Editing an antibody Fv against a bacterial tetratricopeptide repeat protein

The target was a bacterial tetratricopeptide repeat protein, or possibly one domain of it.

Target sequence: MAIQHLQALELAAQGDWNGAHRLIQNYEDSFACMIHGYLHYVEGDKGNAAYWYQRAGRSVPASSLSEEFDRLYNLAKQI

Starting Fv, with heavy chain (HC) and light chain (LC) each numbered sequentially: VH: EVQLQQSGPDLVKPGASVKISCKTSGYTFKYYTMHWVKQSHGKSLEWIGGIYPRHGLTSYNQKFKDKATMTVDKSSSTGYMELRSLTSEDSAVYYCTRTNFLKRGDYKLDYWGQGTLVTVSS VL: DIQMTQTTSSLSASLGDRVTITCSASQGISNYLNWYQQKPDGTVKLLIYYTSNLASGVPSRFSGSGSGTDYSLTISNLEPEDIATYYCQQNYDLPFTFGGGTKLEIK

Predicted structure:
């Protein structure tokens, strides 16, 4: 289980985006890259969002921010 | 129309507890974080904490972590905050308010309840 | 914690005036700064979010500006309904914190 993924998403949901960034930026696995891309997406930083999602083999999602949060959160709970 | 309707004023004894309700309507309750804010007489606003109803995730201002407990009832679209071990320093108006789980730049307390006066009498 | 300071606690102005209320942060907050209006009856309303965005239903005579640590709220053409206390609030980092408020009175 990758506790850092769940912790970063929980920090983001609590409005601690700086804390979420500081945690997740220390990891480079595909799932961490998606979460990192999500944080940039939440901040309106489309260029960095695209970079981190691409490192995870994905594009920036077309879904809403709440839908993407739920997707990532459910994945983190399954691991 | 978004509404946050709080329970009425409470007069309570020192050492007791009080539970304030915040009933909401006009929006999808589970997708908005509910925040609680304290305003002591003649003083500024203090953020107590927030609860995200969809996942039950909470965040507390450290100052209030031993004083306040936030809960939600998704079926009635109602949030609660319990204040325990009351002292005169807890006498204040308490507000519920909400944020949309959107872009960081859009994070704002956009609708507020009317406030609940809590008076702790000796 | 990030301290938010509104140096002016009380301000008197005339109808039709242009009023500027200032707010400073103890560190840079990257424009994550909101303004709220509290009427005398205790009703609280969002005015401005993310430094300069006007909230829905707020008159265009309200505007916000600033960067770094220094922010301001401007009310042009002051009207009687603007009698209120104005609070800034940062949402850059937890805990979210408010300024001490600036009470606006019409003379």
């Amino acid at each position: 289980m990758a506790i850092q993924h769940l912790q970063a998403l929980e920090l983001a949901a609590q409005g601690d985006w700086n804390g979420a960034h500081r945690l997740i930026q220390n990891y480079e696995d595909s799932f961490a890259c998606m979460i990192h891309g999500y944080l940039h997406y939440v901040e309106g930083d489309k260029g960095n969002a695209a970079y981190w999602y691409q490192r995870a083999g994905r594009s920036v999602p077309a879904s809403s921010l709440s839908e993407e949060f739920d997707r990532l959160y459910n994945l983190a709970k399954q691991i | 129309e978004v509404q946050l309707q709080q329970s009425g004023p409470d007069l309570v004894k020192p050492g007791a507890s009080v539970k304030i309700s915040c009933k909401t309507s006009g929006y999808t309750f589970k997708y908005y974080t509910m925040h609680w804010v304290k305003q002591s007489h003649g003083k500024s606003l203090e953020w107590i904490g927030g609860i995200y109803p969809r996942h039950g995730l909470t965040s507390y201002n450290q100052k209030f972590k031993d004083k306040a407990t936030m809960t939600v009832d998704k079926s009635s679209s109602t949030g609660y905050m319990e204040l325990r071990s009351l002292t005169s320093e807890d006498s204040a108006v308490y507000y519920c308010t909400r944020t949309n789980f959107l872009k960081r730049g859009d994070y704002k307390l956009d609708y507020w309840g009317q406030g609940t006066l809590v008076t702790v009498s000796s | 914690d990030i301290q938010m300071t509104q140096t002016t606690s009380s301000l008197s102005a005339s109808l039709g005036d242009r009023v500027t209320i200032t707010c400073s942060a103890s560190q840079g907050i990257s424009n994550y700064l909101n303004w709220y209006q509290q009427k005398p009856d205790g009703t609280v309303k969002l005015l401005i979010y993310y430094t300069s965005n006007l909230a829905s239903g707020v008159p265009s005579r309200f505007s916000g500006s600033g960067s770094g640590t220094d922010y301001s709220l401007t009310i042009s053409n002051l009207e009687p309904e603007d009698i209120a206390t104005y609070y800034c609030q940062q949402n850059y980092d937890l805990p979210f914190t408010f300024g001490g408020g600036t009470k606006l009175e019409i003379k």

Nothing was measured at the bench, and every structure and effect on binding described here was a model's prediction.

The binder bearing HC F101L was predicted to underperform the incumbent, the best design so far, which here was the starting Fv. HC F101, in CDR-H3, had rested against the target's helical residues A13 and F69. With leucine, the model could not place the binder reliably, so the contacts offered no explanation, though a smaller, nonaromatic side chain may have suited this hydrophobic patch less well.

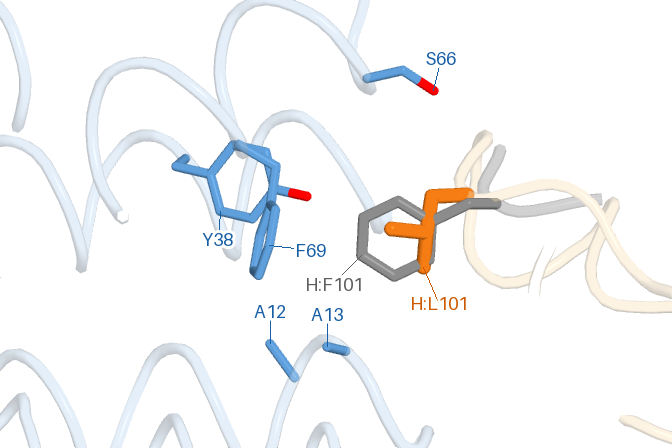
HC F101L near target A13, Y38 and F69, with the old side chain gray, the new one orange and the target's residues blue. Only one of the repeated predictions is pictured each time, with dashes for its possible hydrogen bonds; a bond that most other predictions lack is treated as absent in the text.

With HC L102F, binding to the target was predicted to be better, and this design became the incumbent. The leucine in CDR-H3 had only grazed target V42 and L65, whereas phenylalanine lay against L65, S66 and F69. The larger ring probably covered hydrophobic surface that leucine could hardly reach. Elsewhere, LC D93 gained a hydrogen bond to target N18.

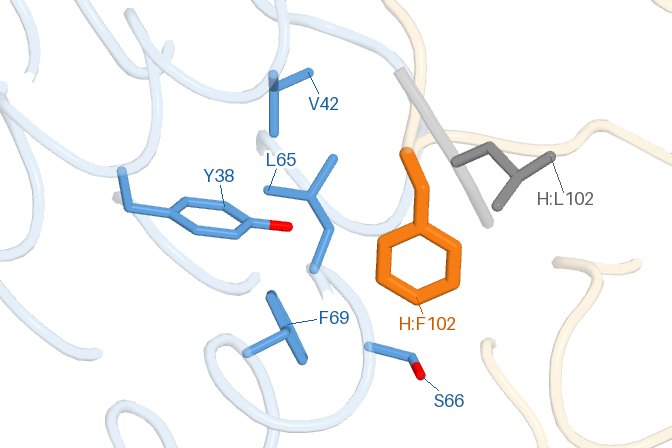
HC L102F with target V42, L65, S66 and F69.

Per the model, HC Y52F probably impaired recognition of the target. The tyrosine in CDR-H2 had touched target A13 and F69, but phenylalanine kept no consistent contact. HC L57 also lost target F69, while LC F96 picked up target G15. The edit removed only a hydroxyl, which may have helped to seat the ring.

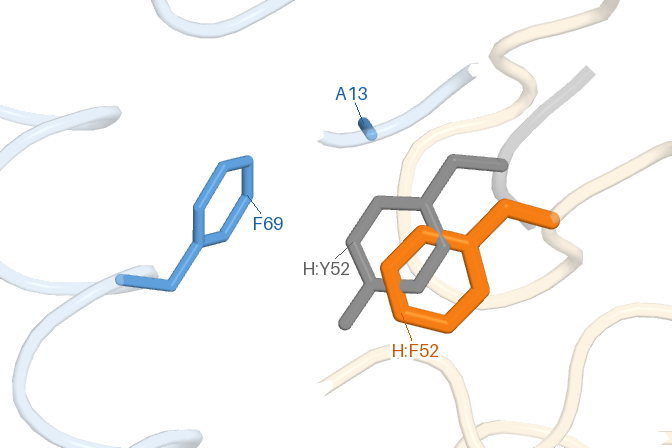
HC Y52F beside target A13 and F69.

The design carrying HC R54Y was expected to fall short of the incumbent. This CDR-H2 arginine had formed a salt bridge with target D70, and tyrosine merely leaned against the aspartate. HC Y52 gained a hydrogen bond to D70, but that apparently did not make up for the lost pairing of opposite charges.

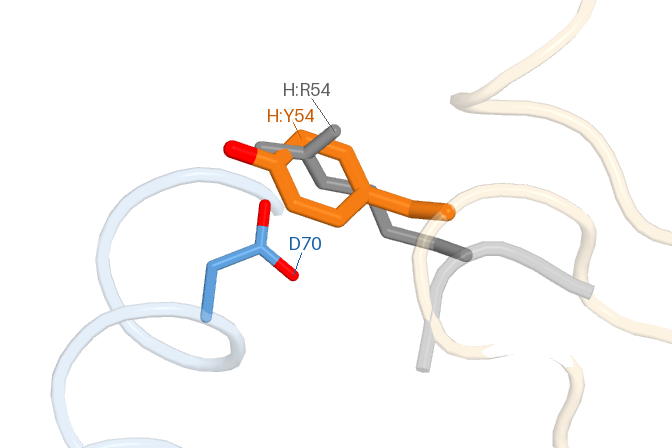
HC R54Y next to target D70.

When HC F102I was made, predicted binding was poorer. Isoleucine held on to target L65 but gave up S66 and F69, and the hydrogen bond from LC D93 to target N18 disappeared. Leucine and isoleucine had now both trailed phenylalanine, which suggested that the site needed the reach and flat face of a ring as well as hydrophobicity.

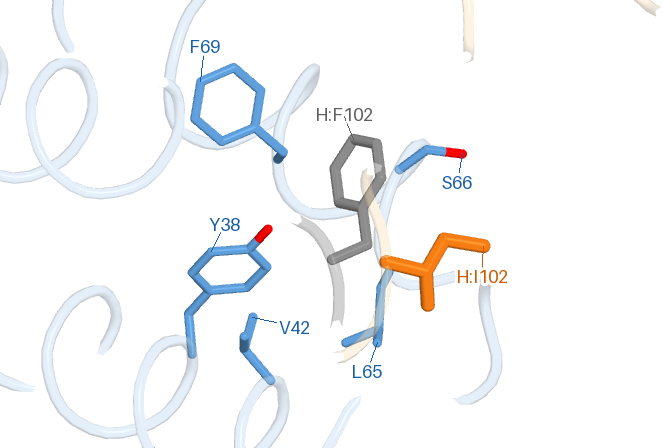
HC F102I with target L65, S66 and F69.

According to the model, HC Y52V probably weakened recognition. Valine still reached target A13 but no longer met F69. Its short side chain may have been unable to span the patch, although the earlier result with phenylalanine showed that size alone was not enough here.

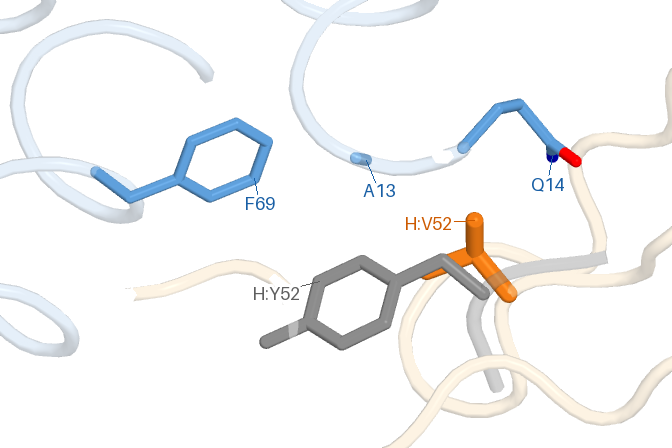
HC Y52V near target A13, Q14 and F69.

The binder with LC Y92L underperformed the incumbent in the prediction. Both tyrosine and leucine at this CDR-L3 position lay against target N18, so the contacts did not explain the difference. A broad ring may simply have covered the asparagine's flat amide better.

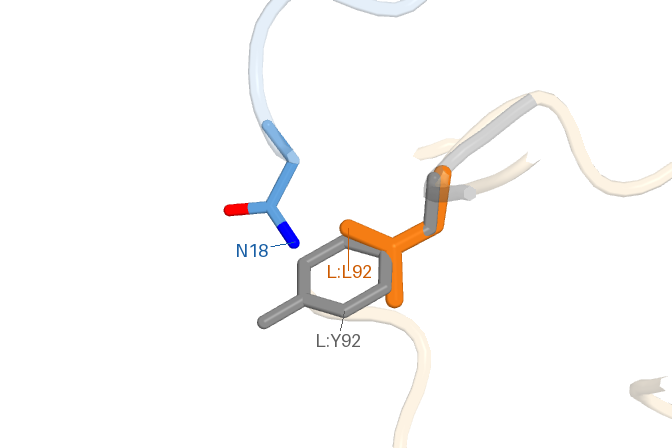
LC Y92L beside target N18.

With HC R104T, binding was likely to be poorer, by the model's estimate. The CDR-H3 arginine had lain along target W17, V42 and E43, with a salt bridge to E43 and a backbone-to-backbone hydrogen bond to V42. Threonine still touched V42 and E43 but lost both polar links and the tryptophan, probably because it was short and uncharged.

Other contacts shifted too. The backbone of HC G50 gained a hydrogen bond to target Q14, and LC Y32 met target N18, while LC D93 lost its bond to N18. The gains apparently did not compensate.

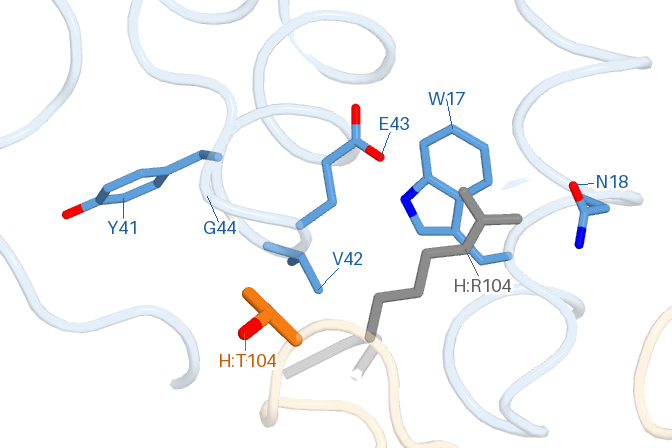
HC R104T among target W17, N18, V42 and E43.

Per the model, LC Y92T probably impaired recognition severely. Where tyrosine had sat against target N18, threonine scarcely reached it. The order of tyrosine, leucine and then threonine was consistent with a need for enough bulk to cover that residue.

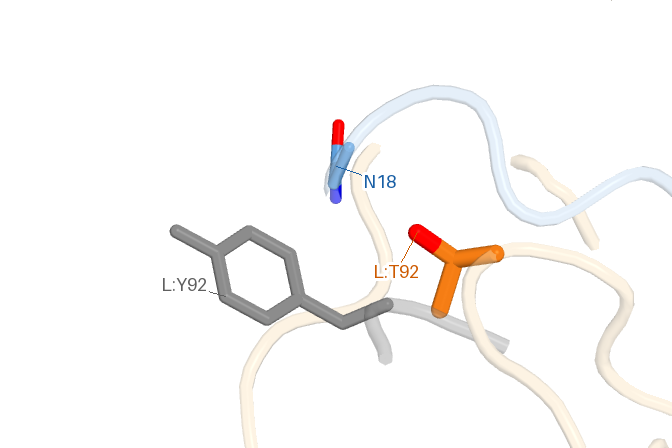
LC Y92T beside target N18.

The binder bearing HC H55Y was predicted to outperform the incumbent and took its place, with HC L102F carried along. Histidine and tyrosine at this CDR-H2 position both lay against target F69 and Y73 and hydrogen bonded to D70. Elsewhere, LC F96 gained target G15 and HC L57 lost target F69. With its partners unchanged, the reason was uncertain, but the larger ring may have fitted the target's aromatic residues more snugly while keeping the polar bond.

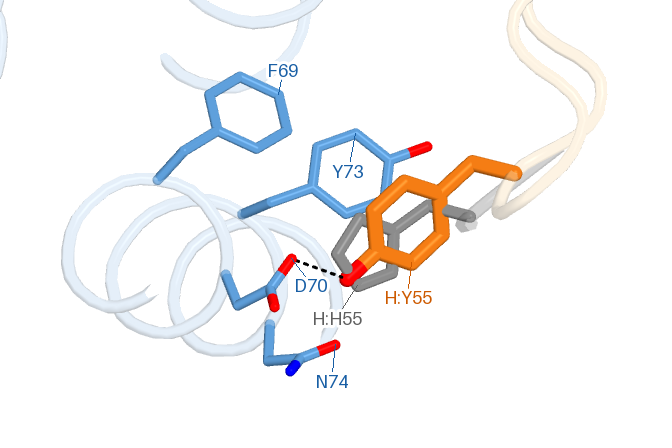
HC H55Y with target F69, D70, Y73 and N74.

When HC R54Y was made on this new incumbent, predicted binding was again poorer. The salt bridge to target D70 vanished, and this time tyrosine made only glancing contact with it. The same result in both backgrounds supported a preference for positive charge opposite this aspartate.

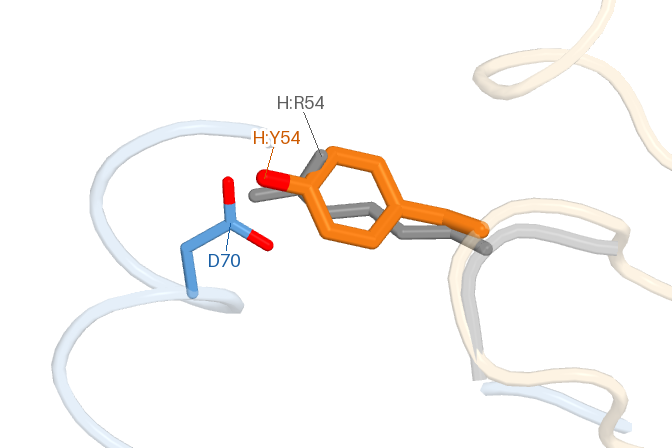
HC R54Y next to target D70, in the design carrying HC H55Y.

The model indicated that HC S59L probably hindered recognition. Leucine touched target Q14 just as the CDR-H2 serine had, but the neighboring HC T58 lost its backbone hydrogen bond to Q14, and LC D93 lost its bond to target N18. The added bulk may have pushed the binder's backbone away from the glutamine.

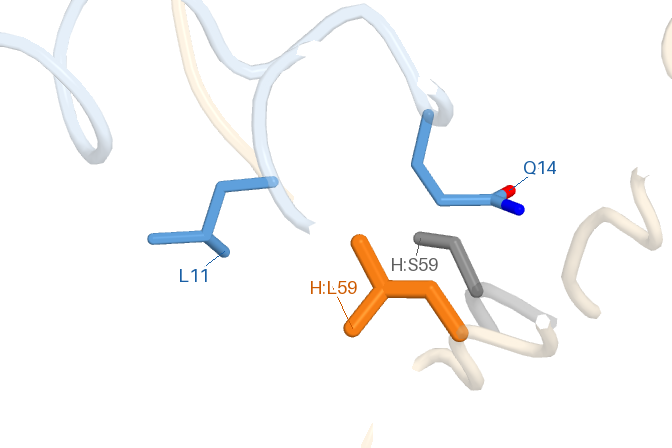
HC S59L near target L11 and Q14.

The design with HC L57I did better than the incumbent in the prediction and replaced it, keeping HC L102F/H55Y. Leucine in CDR-H2 had contacted target E10 and Y73, and isoleucine retained both while adding A13. The two side chains are isomers, so the gain probably came from shape, with a branch nearer the backbone filling space beside the small alanine.

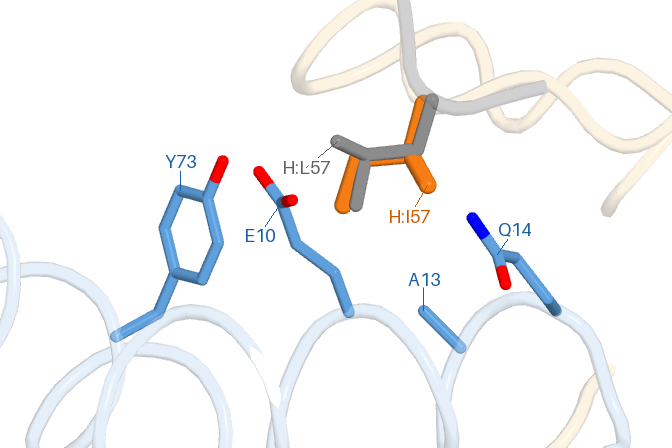
HC L57I among target E10, A13, Q14 and Y73.

With HC Y55F, binding was expected to be poorer. Phenylalanine stayed against target F69 and Y73 and also brushed D70 and N74, but without a hydroxyl it could not hydrogen bond to D70. Touching more residues apparently did not repay that loss. Of the side chains tried here, only tyrosine combined a large ring with a hydrogen bond donor.

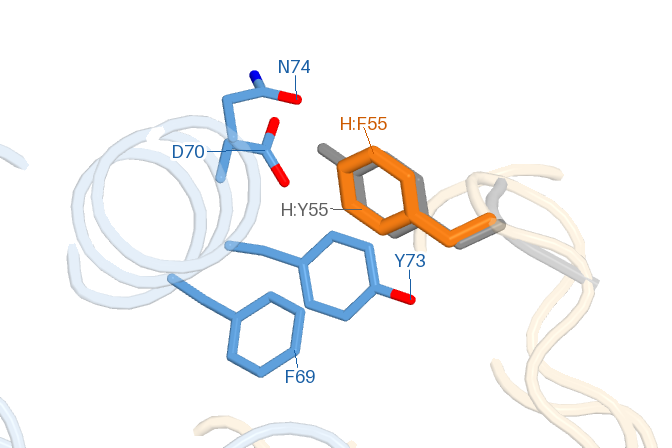
HC Y55F with target F69, D70, Y73 and N74.

Per the model, HC Y52G probably impaired recognition. In this incumbent the tyrosine only skimmed target F69, and glycine had no lasting contact. The losses spread further, as HC R54 stopped resting against target D70, HC F101 left target W17 and HC K103 left target L65. Since phenylalanine and valine had also fared worse, the tyrosine may have helped to position the surrounding loops.

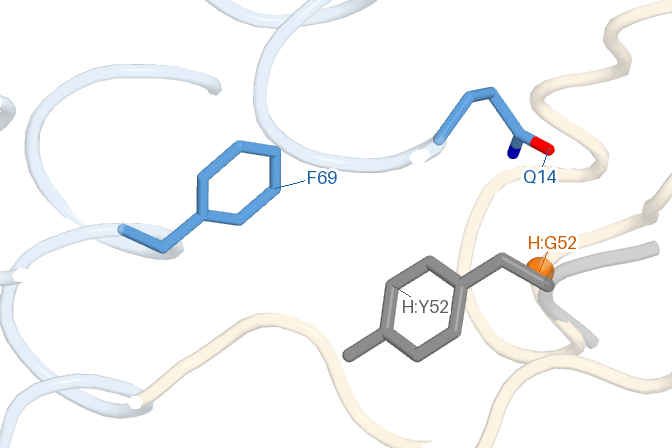
HC Y52G near target Q14 and F69.

The binder bearing HC R104K was predicted to fall far below the incumbent. Lysine preserved the salt bridge and contact with target E43, as well as the backbone bond to V42. It lost arginine's contact with target W17 and its hydrogen bond to N18. Charge alone was therefore not enough. Arginine's flat guanidinium group can lie against a ring and donate hydrogen bonds in several directions, which probably mattered because neither lysine nor threonine kept W17. The contacts did not explain why lysine's predicted penalty was larger than threonine's, which had come against an earlier incumbent.

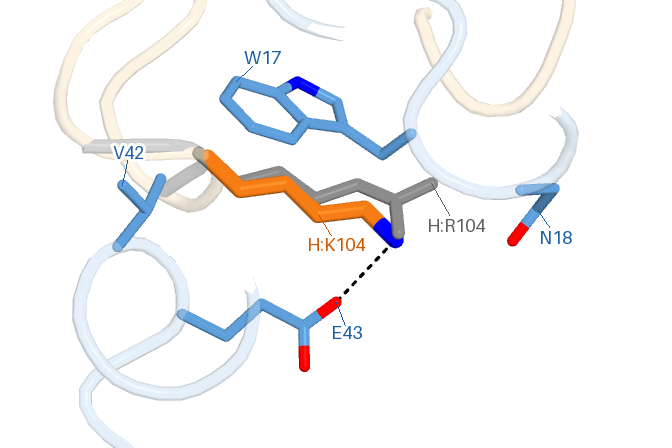
HC R104K among target W17, N18, V42 and E43.

When LC L94F was made, modelled binding was poorer. Leucine in CDR-L3 had rested against D16 in a target loop, and phenylalanine reached Q14 as well. HC T33 gained a hydrogen bond to the backbone of target A13, and the backbone bond to target Q14 passed from HC T58 to HC I57. LC D93 exchanged its hydrogen bond to target N18 for a salt bridge with target R22. The ring may have nudged the binder into a less favorable fit despite these new links.

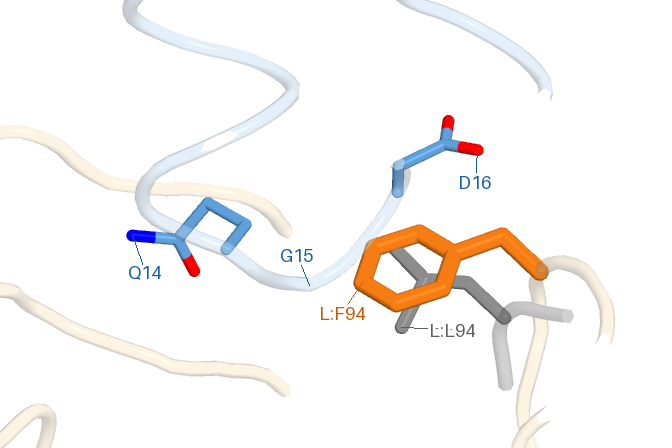
LC L94F beside target Q14, G15 and D16.

In the model, HC F101Y probably weakened recognition. Phenylalanine had nestled against target A13, W17 and F69, whereas tyrosine kept only A13. A hydroxyl was perhaps hard to accommodate among these nonpolar side chains. Together with the leucine result, this suggested a site that preferred an aromatic ring with no polar tip.

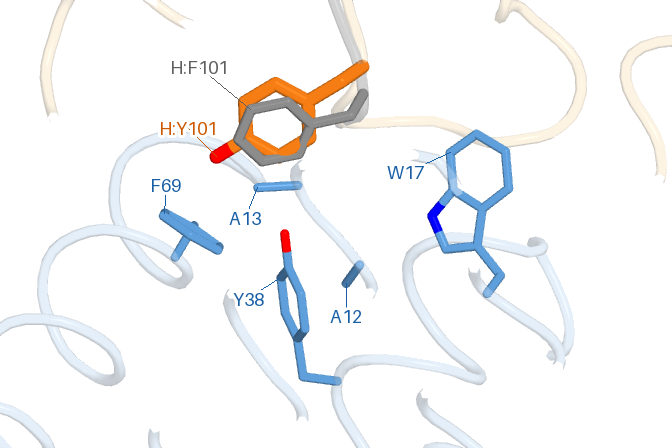
HC F101Y with target A13, W17, Y38 and F69.

The best design overall carried HC H55Y/L57I/L102F and an unchanged LC. It was predicted to be far better than the starting Fv, and its interface was modelled with confidence.

Final sequences: VH: EVQLQQSGPDLVKPGASVKISCKTSGYTFKYYTMHWVKQSHGKSLEWIGGIYPRYGITSYNQKFKDKATMTVDKSSSTGYMELRSLTSEDSAVYYCTRTNFFKRGDYKLDYWGQGTLVTVSS VL: DIQMTQTTSSLSASLGDRVTITCSASQGISNYLNWYQQKPDGTVKLLIYYTSNLASGVPSRFSGSGSGTDYSLTISNLEPEDIATYYCQQNYDLPFTFGGGTKLEIK

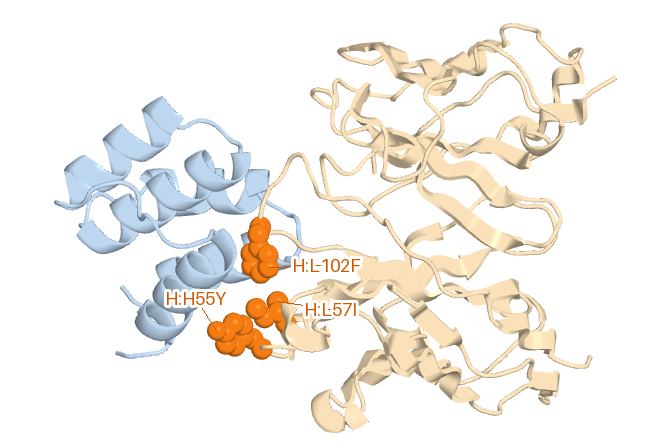
The whole final complex, with the target pale blue, the binder pale orange and the side chains that differ from the start as orange spheres.

The predictions favored close coverage of the target's helical surface around A13, L65, F69 and Y73. That meant phenylalanine at HC 101 and HC 102, isoleucine at HC 57, and tyrosine at HC 55, where the ring met the target's aromatics and the hydroxyl reached D70. Tyrosine was also preferred at HC 52, even when it made little direct contact.

For the target's acidic residues, the predictions favored arginine, at HC 54 opposite D70 and at HC 104 opposite E43, where it also engaged W17 and N18. Around target Q14, D16 and N18, they favored a small serine at HC 59 beside the backbone bond from HC T58, leucine at LC 94 and tyrosine at LC 92.

The changes to avoid, by these predictions, were shrinking the aromatic side chains, adding bulk at HC 59 or LC 94, and replacing either arginine, even with lysine at HC 104. Phenylalanine and tyrosine were not interchangeable either, since the model favored the hydroxyl at HC 52 and HC 55 and disfavored it at HC 101.